# Mutating a nanobody against a rice HMA domain protein

The surface this nanobody covers is a helical face of an HMA domain-containing protein from rice (Oryza). One helix supplies most of it, with the loop that follows and part of a second helix completing the site. Nonpolar side chains lie in the middle, and positively charged ones surround them.

Target sequence: MGILVISADLKCCRCKEKLSKILCSLRDKYGIEKTEYEDKDDRVIVRGNFPTDKLRSVIWCKAGRKLIRDIAVVDVWPPPKKPETAGGTTPAPAVANPSARRNGRRYAAQS

Starting nanobody (VHH) sequence: EVQLVESGGGLVQAGGSLRLSCVASGITISDYLMAWYRQPPGNERDWVATIYEDNTVYADSVKGRFTVSRDNAKNTLYLQMNSLEPEDTATYYCWDEEDDIWGQGTLVTVSS

In silico complex, binder last:
Amino acid sequence: MGILVISADLKCCRCKEKLSKILCSLRDKYGIEKTEYEDKDDRVIVRGNFPTDKLRSVIWCKAGRKLIRDIAVVDVWPPPKKPETAGGTTPAPAVANPSARRNGRRYAAQS
Amino acid sequence: EVQLVESGGGLVQAGGSLRLSCVASGITISDYLMAWYRQPPGNERDWVATIYEDNTVYADSVKGRFTVSRDNAKNTLYLQMNSLEPEDTATYYCWDEEDDIWGQGTLVTVSS
Repeated sequence: MGILVISADLKCCRCKEKLSKILCSLRDKYGIEKTEYEDKDDRVIVRGNFPTDKLRSVIWCKAGRKLIRDIAVVDVWPPPKKPETAGGTTPAPAVANPSARRNGRRYAAQS
Repeated sequence: EVQLVESGGGLVQAGGSLRLSCVASGITISDYLMAWYRQPPGNERDWVATIYEDNTVYADSVKGRFTVSRDNAKNTLYLQMNSLEPEDTATYYCWDEEDDIWGQGTLVTVSS
């Protein structure tokens, strides 16, 4: 199961429409199972059983850098919540930095 | 029928340059998303570079050293490889995304 997190300006209606058309055209060929638009957070979550690096490169090249700010490959989304107050929660994986595969950003660590 | 034929591979010393060609038949490459991949010995194929219309994107490992381009009159895709390193040793393939067709590959060996 692959997960891509696309950062793009979803408040721009024309930009969202272009991105939506691109993802729709790739859906059956690449086995995209679910596409979630989080307009408030300028994110699109793409899930499926696809070759993640191949699909990432195809989406990025078709859309262009004017349309997409970044595409991250992640192992889990949403990120696990941080265990500070609940006690006994496993440490979050180092994910959910939409700009890179680095351990740079954190979300609250809880499922 | 779509066919892709890579050429231009060979043995080159580290720091050197090579230009790979991929001649396409059965398609007009200017209409298609085309890419270069490489397969290091004993490893899986890795993405190198992609071109579609006016957009190009590169893997981080080759950015600034490799340039993908095409000559529509010759229906040919190119990969200019500069500042080659031993880690660039691989069989290089061109890929037609629309038809999911690969060429047979061209071997690049970079010696230290």

Residues are numbered sequentially along each chain, without an antibody numbering scheme. All structures and effects on binding described here are computed, and none is measured in a laboratory.

In the starting model, the binder's CDR2 gathers around target Trp60, Cys61 and Lys62, while Leu33 of CDR1 touches target Val58 and Lys62. CDR3 reaches target Lys29, Tyr30, Lys54 and Val58. Each step mutates the binder and compares the result with the parent, the best design so far.

## Step 1: Asp100 to His

The Asp100 to His change is predicted to hurt binding severely. In the parent, this CDR3 aspartate only grazes target Lys54, yet the variant has no reliable bound structure. So light a contact does not explain the loss, though removing a negative charge near a lysine may contribute.

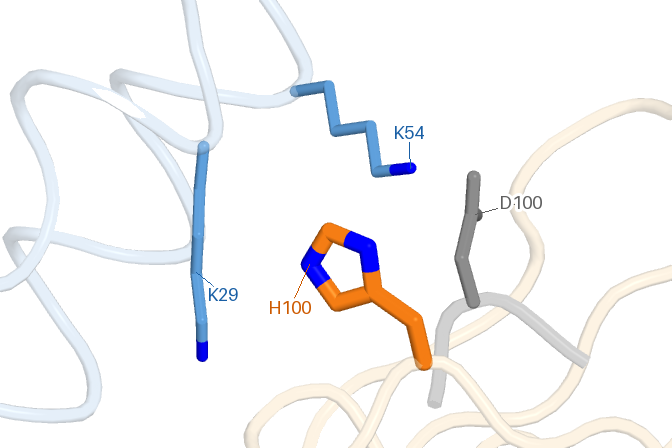
Asp100 to His near target Lys29 and Lys54, with the old side chain in gray, the new one in orange and target residues in blue. Each close-up shows one of several predicted models, with close polar atoms joined by dashes; a bond that most other predictions lack is treated as absent in the text.

## Step 2: Val57 to Leu

Taken alone, the Val57 to Leu variant may well bind much less tightly than the parent, according to the prediction. Val57 in CDR2 rests against target Trp60 and Cys61, whereas the leucine variant cannot be placed with confidence. Leucine is also nonpolar but is longer and branches farther out, so shape seems to matter here.

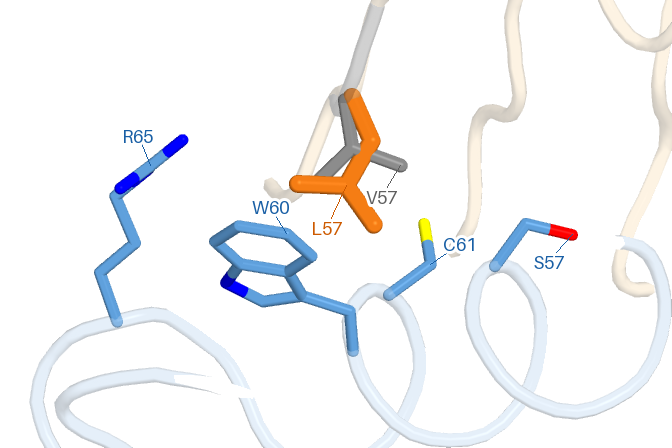
Val57 to Leu, overlaid on the parent's pose, with target Trp60 and Cys61.

## Step 3: Tyr52 to Asn

With Tyr52 to Asn, the binder is expected to bind more tightly. The CDR2 tyrosine lies against target Lys62, while the smaller asparagine meets target Cys61, and binder Leu33 now reaches that cysteine too. Removing the ring plausibly lets the loops settle closer to the helix. This variant becomes the parent.

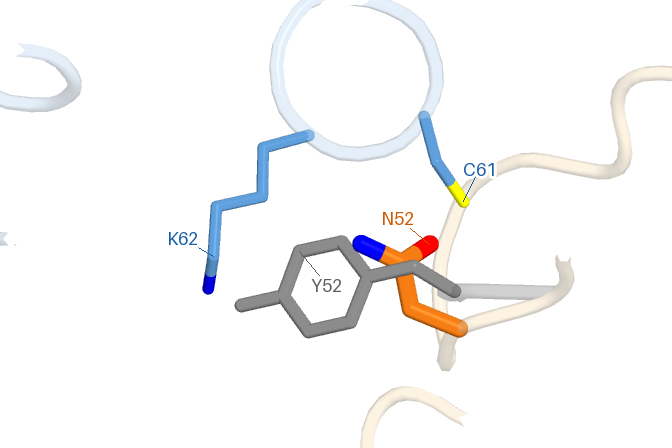
Tyr52 to Asn beside target Cys61 and Lys62.

## Step 4: Thr50 to Tyr and Glu97 to Gln

With Thr50 to Tyr and Glu97 to Gln in place, the target is predicted to be engaged far worse than by the parent. Thr50 in CDR2 touches target Cys61. Glu97 in CDR3 forms a salt bridge and a backbone hydrogen bond with target Lys29, and both hydrogen-bonds to and leans on target Tyr30. The variant yields no dependable complex. Crowding at 50 or the lost charge at 97 could be responsible, and this step cannot separate them.

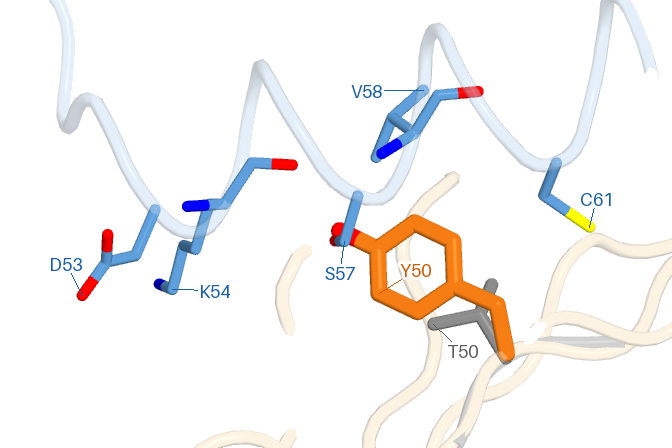
Thr50 to Tyr, overlaid on the parent's pose, with target Ser57, Val58 and Cys61.

## Step 5: Trp95 to Leu and Glu97 to Tyr

When you put Trp95 to Leu and Glu97 to Tyr into the binder, modelled affinity falls sharply. The broad ring of Trp95 in CDR3 covers target Lys54 and Val58, and leucine offers less surface. Tyrosine, meanwhile, cannot replace the Glu97 salt bridge to target Lys29. The binding mode becomes uncertain, and either mutation could be the cause.

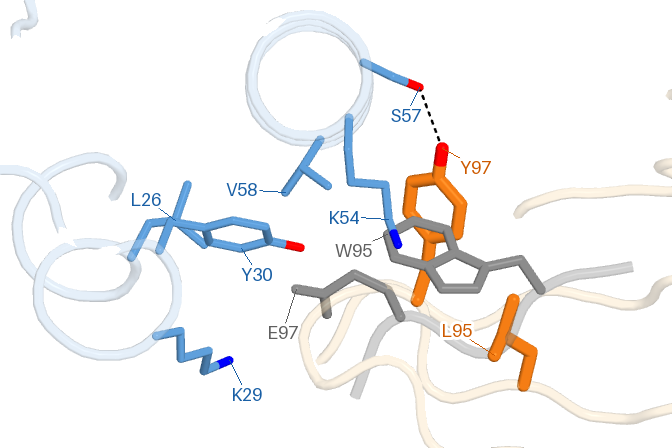
Trp95 to Leu and Glu97 to Tyr among target Lys29, Tyr30, Lys54 and Val58.

## Step 6: Glu97 to Phe and Glu98 to Asp

Versus the parent, the variant with Glu97 to Phe and Glu98 to Asp is probably a much weaker binder, as its model finds no convincing fit. Phenylalanine lacks the carboxylate that Glu97 offers to target Lys29 and Tyr30. Its CDR3 neighbor Glu98 makes a backbone hydrogen bond with target Lys29, which aspartate could in principle keep. That makes position 97 the likelier cause, without proving it.

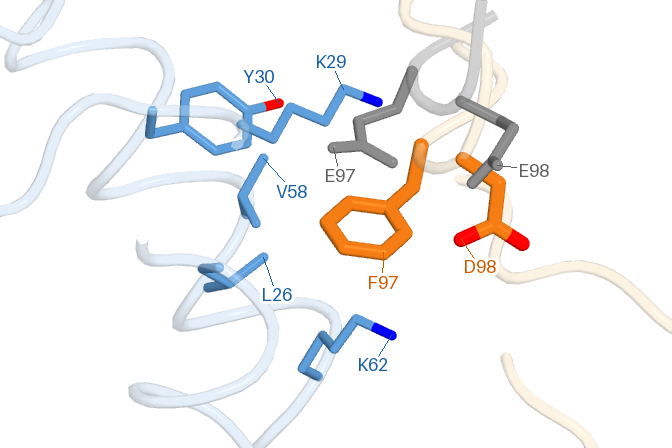
Glu97 to Phe and Glu98 to Asp near target Lys29 and Tyr30.

## Step 7: Glu97 to Gly and Asp100 to Met

The combined Glu97 to Gly and Asp100 to Met change is predicted to hurt binding badly. In the current parent, Asp100 forms a salt bridge with target Lys54, much as Glu97 does with target Lys29. The mutations strip both charges from CDR3, and glycine may also loosen the loop. No trustworthy complex emerges, and the share of each mutation is unknown.

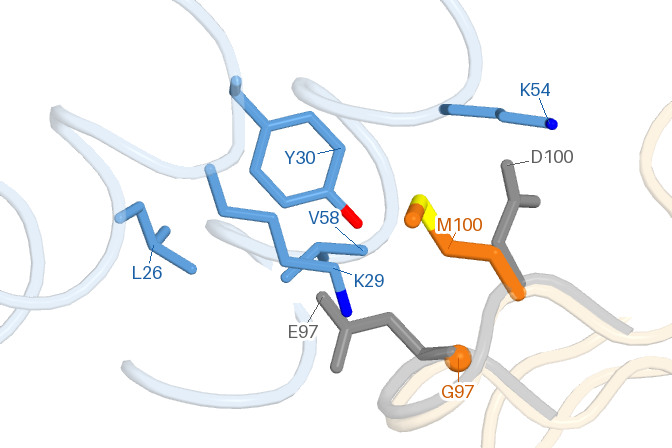
Glu97 to Gly and Asp100 to Met, overlaid on the parent's pose, with target Lys29, Tyr30 and Lys54.

## Step 8: Asn52 to Phe

On its own, the Asn52 to Phe variant may well bind less tightly than the parent, going by the model. The contact at 52 shifts from target Cys61 back to Lys62, and binder Leu33 loses its touch on the cysteine. Binder Lys63 also moves away from the like-charged target Arg65, but any relief appears insufficient. This echoes the original tyrosine and suggests that a ring here holds the binder off Cys61.

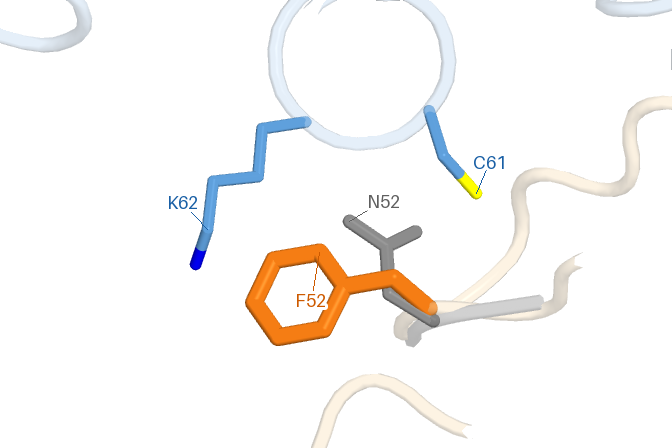
Asn52 to Phe beside target Cys61 and Lys62, with the parent overlaid on the variant's pose.

## Step 9: Asn55 to Trp

With Asn55 to Trp, the binder is expected to bind far less tightly. Asn55 in CDR2 nestles against target Cys61 and hydrogen-bonds to its backbone. The tryptophan variant has no well-defined position on the target, perhaps because the large ring cannot fit at the end of the helix.

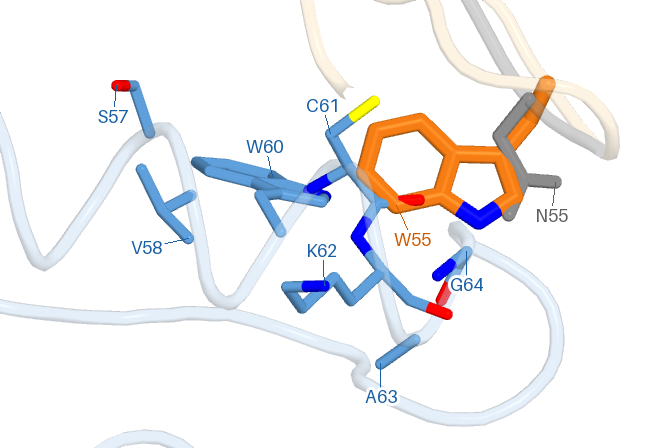
Asn55 to Trp, overlaid on the parent's pose, with target Trp60, Cys61 and Lys62.

## Step 10: Thr50 to Phe and Val57 to Tyr

With Thr50 to Phe and Val57 to Tyr in place, the target is engaged far worse in the prediction than by the parent. Both original side chains are compact and touch target Cys61, with Val57 also meeting target Trp60. Aromatic rings may overfill this space, and the complex cannot be modelled reliably. Neither mutation can be singled out.

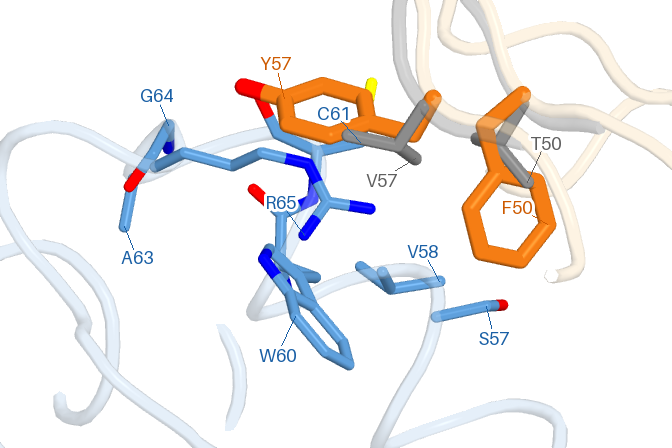
Thr50 to Phe and Val57 to Tyr, overlaid on the parent's pose, with target Ser57, Trp60 and Cys61.

## Step 11: Ile51 to Glu

When you put Ile51 to Glu into the binder, predicted affinity holds about level. Both side chains at this CDR2 position merely brush target Cys61, and the new charge finds no partner. The position seems to contribute little directly, and the parent keeps its isoleucine.

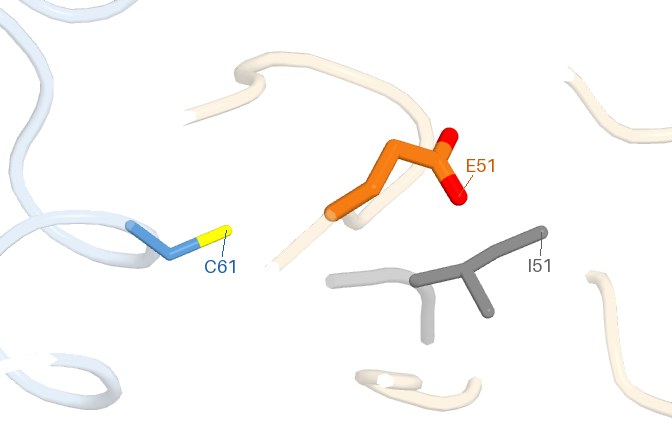
Ile51 to Glu near target Cys61.

## Step 12: Thr50 to Val

Versus the parent, the Thr50 to Val variant is predicted to be a much stronger binder. Valine has nearly the shape of threonine, with a methyl in place of the hydroxyl. It keeps the contact with target Cys61 and adds one with target Ser57.

The binder's framework gains contacts too: Tyr37 hydrogen-bonds to target Ser57 and the backbone of target Asp53, and Asp46 forms a salt bridge with target Arg56. Binder Asn55 and Val57 no longer press against Cys61. A nonpolar group of the same size apparently reseats the binder along the helix. This variant becomes the parent.

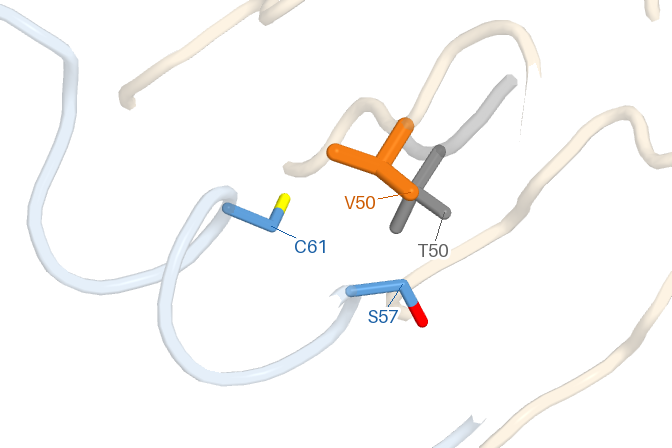
Thr50 to Val beside target Ser57 and Cys61.

## Step 13: Asn55 to Leu

The Asn55 to Leu change is roughly neutral for predicted binding. In this parent, Asn55 hydrogen-bonds to the backbone of target Cys61 and Lys62, while leucine just skims the target from Cys61 to Gly64. Those bonds therefore seem dispensable when a similarly sized side chain takes over. Asn55 stays.

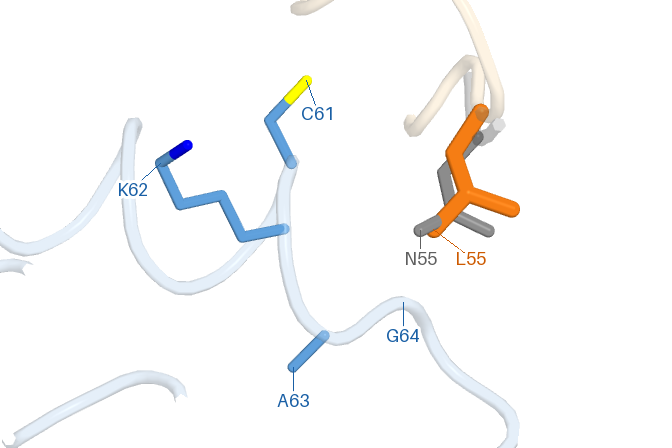
Asn55 to Leu alongside target Cys61, Lys62, Ala63 and Gly64.

## Step 14: Tyr32 to Arg and Asn52 to Asp

Taken together, Tyr32 to Arg and Asn52 to Asp give a variant that may well bind more tightly than the parent, by the model's estimate. Position 32 in CDR1 has no consistent target contact before or after. Asp52 preserves the contact with target Cys61 and adds a salt bridge to target Lys62. Binder Asn55 settles back against Cys61 but loses its hydrogen bond to the Lys62 backbone.

The salt bridge is a plausible source of the gain, although neither mutation is tested alone. Both pass into the new parent.

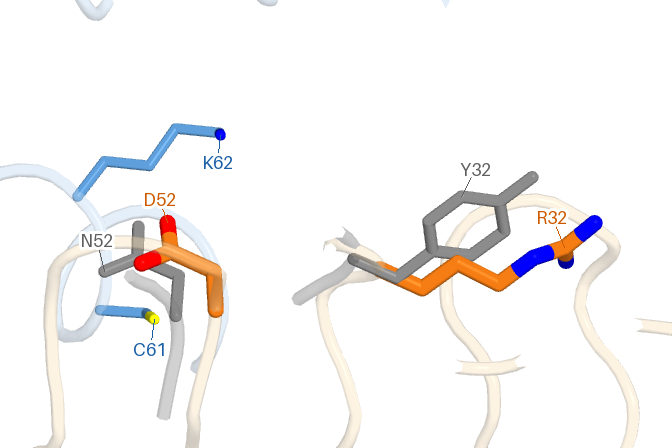
Tyr32 to Arg and Asn52 to Asp, with target Cys61 and Lys62.

## Step 15: Val57 to Phe

With Val57 to Phe, the binder is expected to bind much less tightly. Valine touches target Trp60 and Cys61 in this parent. Phenylalanine keeps Trp60 but trades the cysteine for target Gly64 and Arg65. Binder Tyr37 loses its hydrogen bond to the target Asp53 backbone, and binder Tyr58 loses its backbone hydrogen bond with target Arg65. As with leucine, extra bulk seems to disturb the fit.

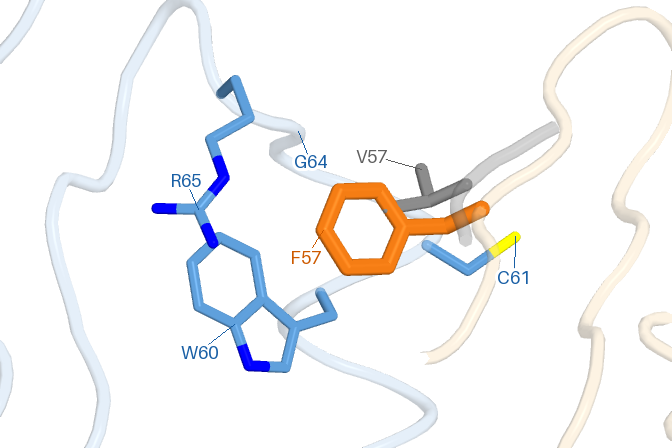
Val57 to Phe among target Trp60, Cys61, Gly64 and Arg65.

## Step 16: Glu97 to Gln

With Glu97 to Gln in place, the target is predicted to be engaged far worse than by the parent, and no credible complex forms. Glu97 bonds to target Lys29 and Tyr30 and also touches target Val58. Glutamine retains the size and can still hydrogen-bond, but cannot form the salt bridge. This isolated mutation points to the charge as the key feature, which fits every earlier replacement at 97.

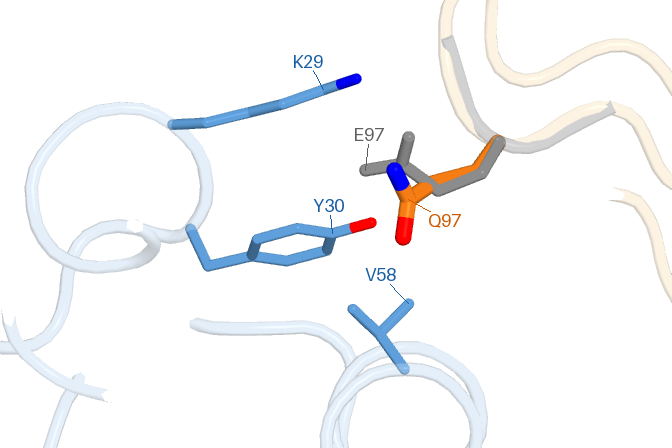
Glu97 to Gln, overlaid on the parent's pose, with target Lys29, Tyr30 and Val58.

## Step 17: Asp52 to Ile

When you put Asp52 to Ile into the binder, computed affinity drops steeply. Aspartate touches target Cys61 and pairs with target Lys62, whereas the isoleucine variant lacks a reliable placement. Uncharged asparagine is tolerated here in earlier parents, so lost polarity or the branched shape may matter along with the lost charge.

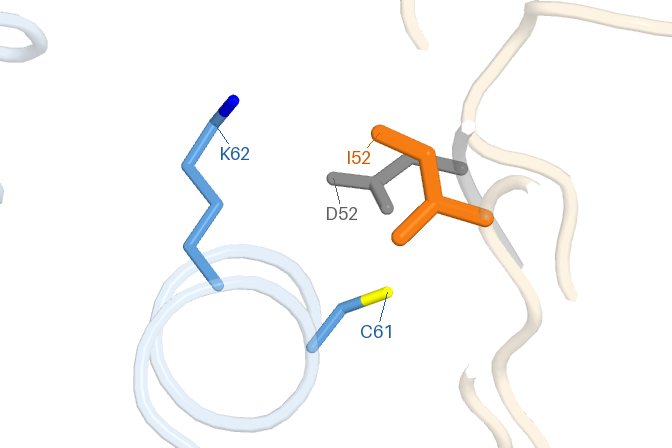
Asp52 to Ile near target Cys61 and Lys62.

## Step 18: Asn55 to Gly and Val57 to Phe

Versus the parent, the variant with Asn55 to Gly and Val57 to Phe is probably a far weaker binder, with no clear binding mode predicted. Both original residues touch target Cys61, which Asn55 also hydrogen-bonds. Phe57 alone already brings a large predicted loss, and trimming the nearby side chain does not rescue it.

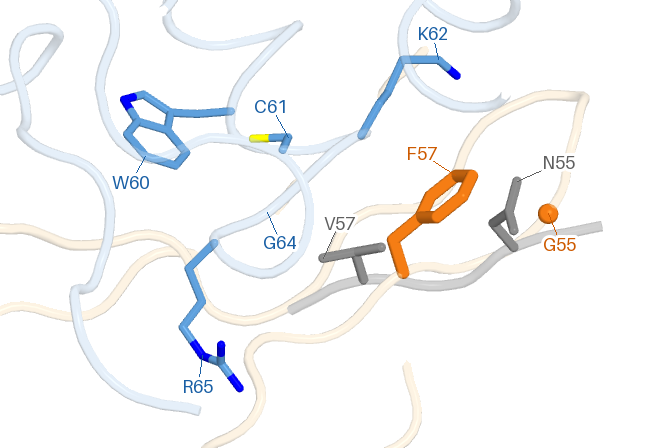
Asn55 to Gly and Val57 to Phe near target Trp60, Cys61 and Arg65.

## Step 19: Asn55 to Gly

The Asn55 to Gly change is predicted to hurt binding, though less drastically than the previous pair. Glycine loses the hydrogen bond to the target Cys61 backbone and hardly reaches that residue. Since leucine is tolerated in an earlier parent and tryptophan is not, this position seems to want a medium-sized side chain. The parent is retained.

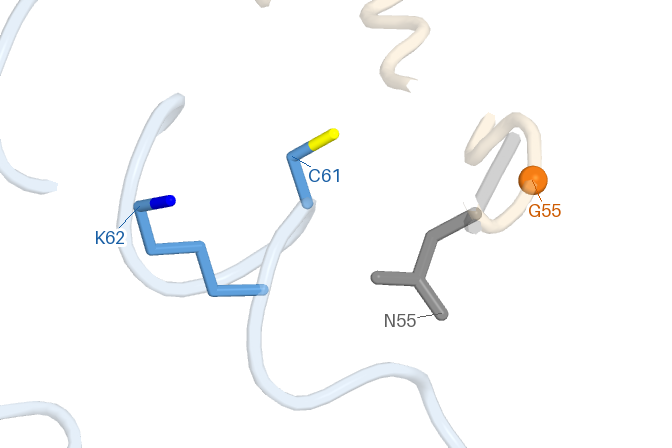
Asn55 to Gly beside target Cys61 and Lys62.

## The resulting design

The best design is the variant from step 14, which differs from the start by Tyr32 to Arg, Thr50 to Val and Tyr52 to Asp. Its interface is modelled with confidence, and it is predicted to bind far better than the starting nanobody.

Final sequence: EVQLVESGGGLVQAGGSLRLSCVASGITISDRLMAWYRQPPGNERDWVAVIDEDNTVYADSVKGRFTVSRDNAKNTLYLQMNSLEPEDTATYYCWDEEDDIWGQGTLVTVSS

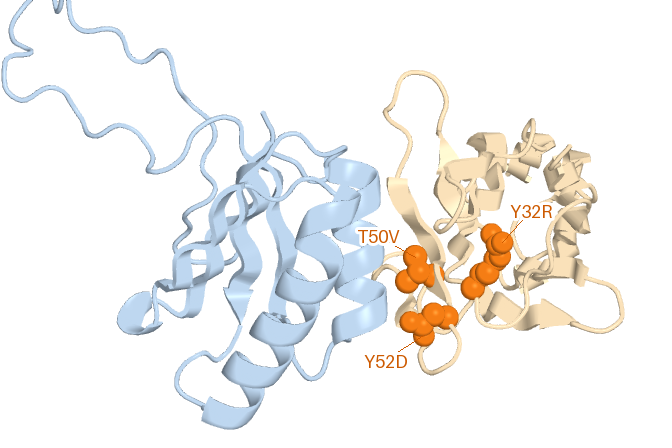
The whole final complex, with the target in pale blue, the binder in pale orange and side chains that differ from the start as orange spheres.

## What this target wants from a binder

Around target Cys61 and Trp60, the predictions favor compact side chains: valine at binder positions 50 and 57, a small polar residue at 52 and a medium-sized one at 55. Aspartate at 52 also reaches target Lys62.

At the target's lysines, they favor acidic partners, most clearly binder Glu97 for Lys29 and Tyr30, along with binder Asp100 near Lys54. Binder Trp95 covers target Lys54 and Val58, though it is never changed alone. Other binder residues support the modelled interface but go untested, including Leu33, Tyr37, Trp47 and Trp102, plus Asp46 and Asp60, which pair with target Arg56 and Arg65 respectively.

The predictions disfavor aromatic rings at the CDR2 positions around target Cys61, anything larger than valine at 57, isoleucine at 52, glycine at 55, and loss of the negative charge at 97 or 100.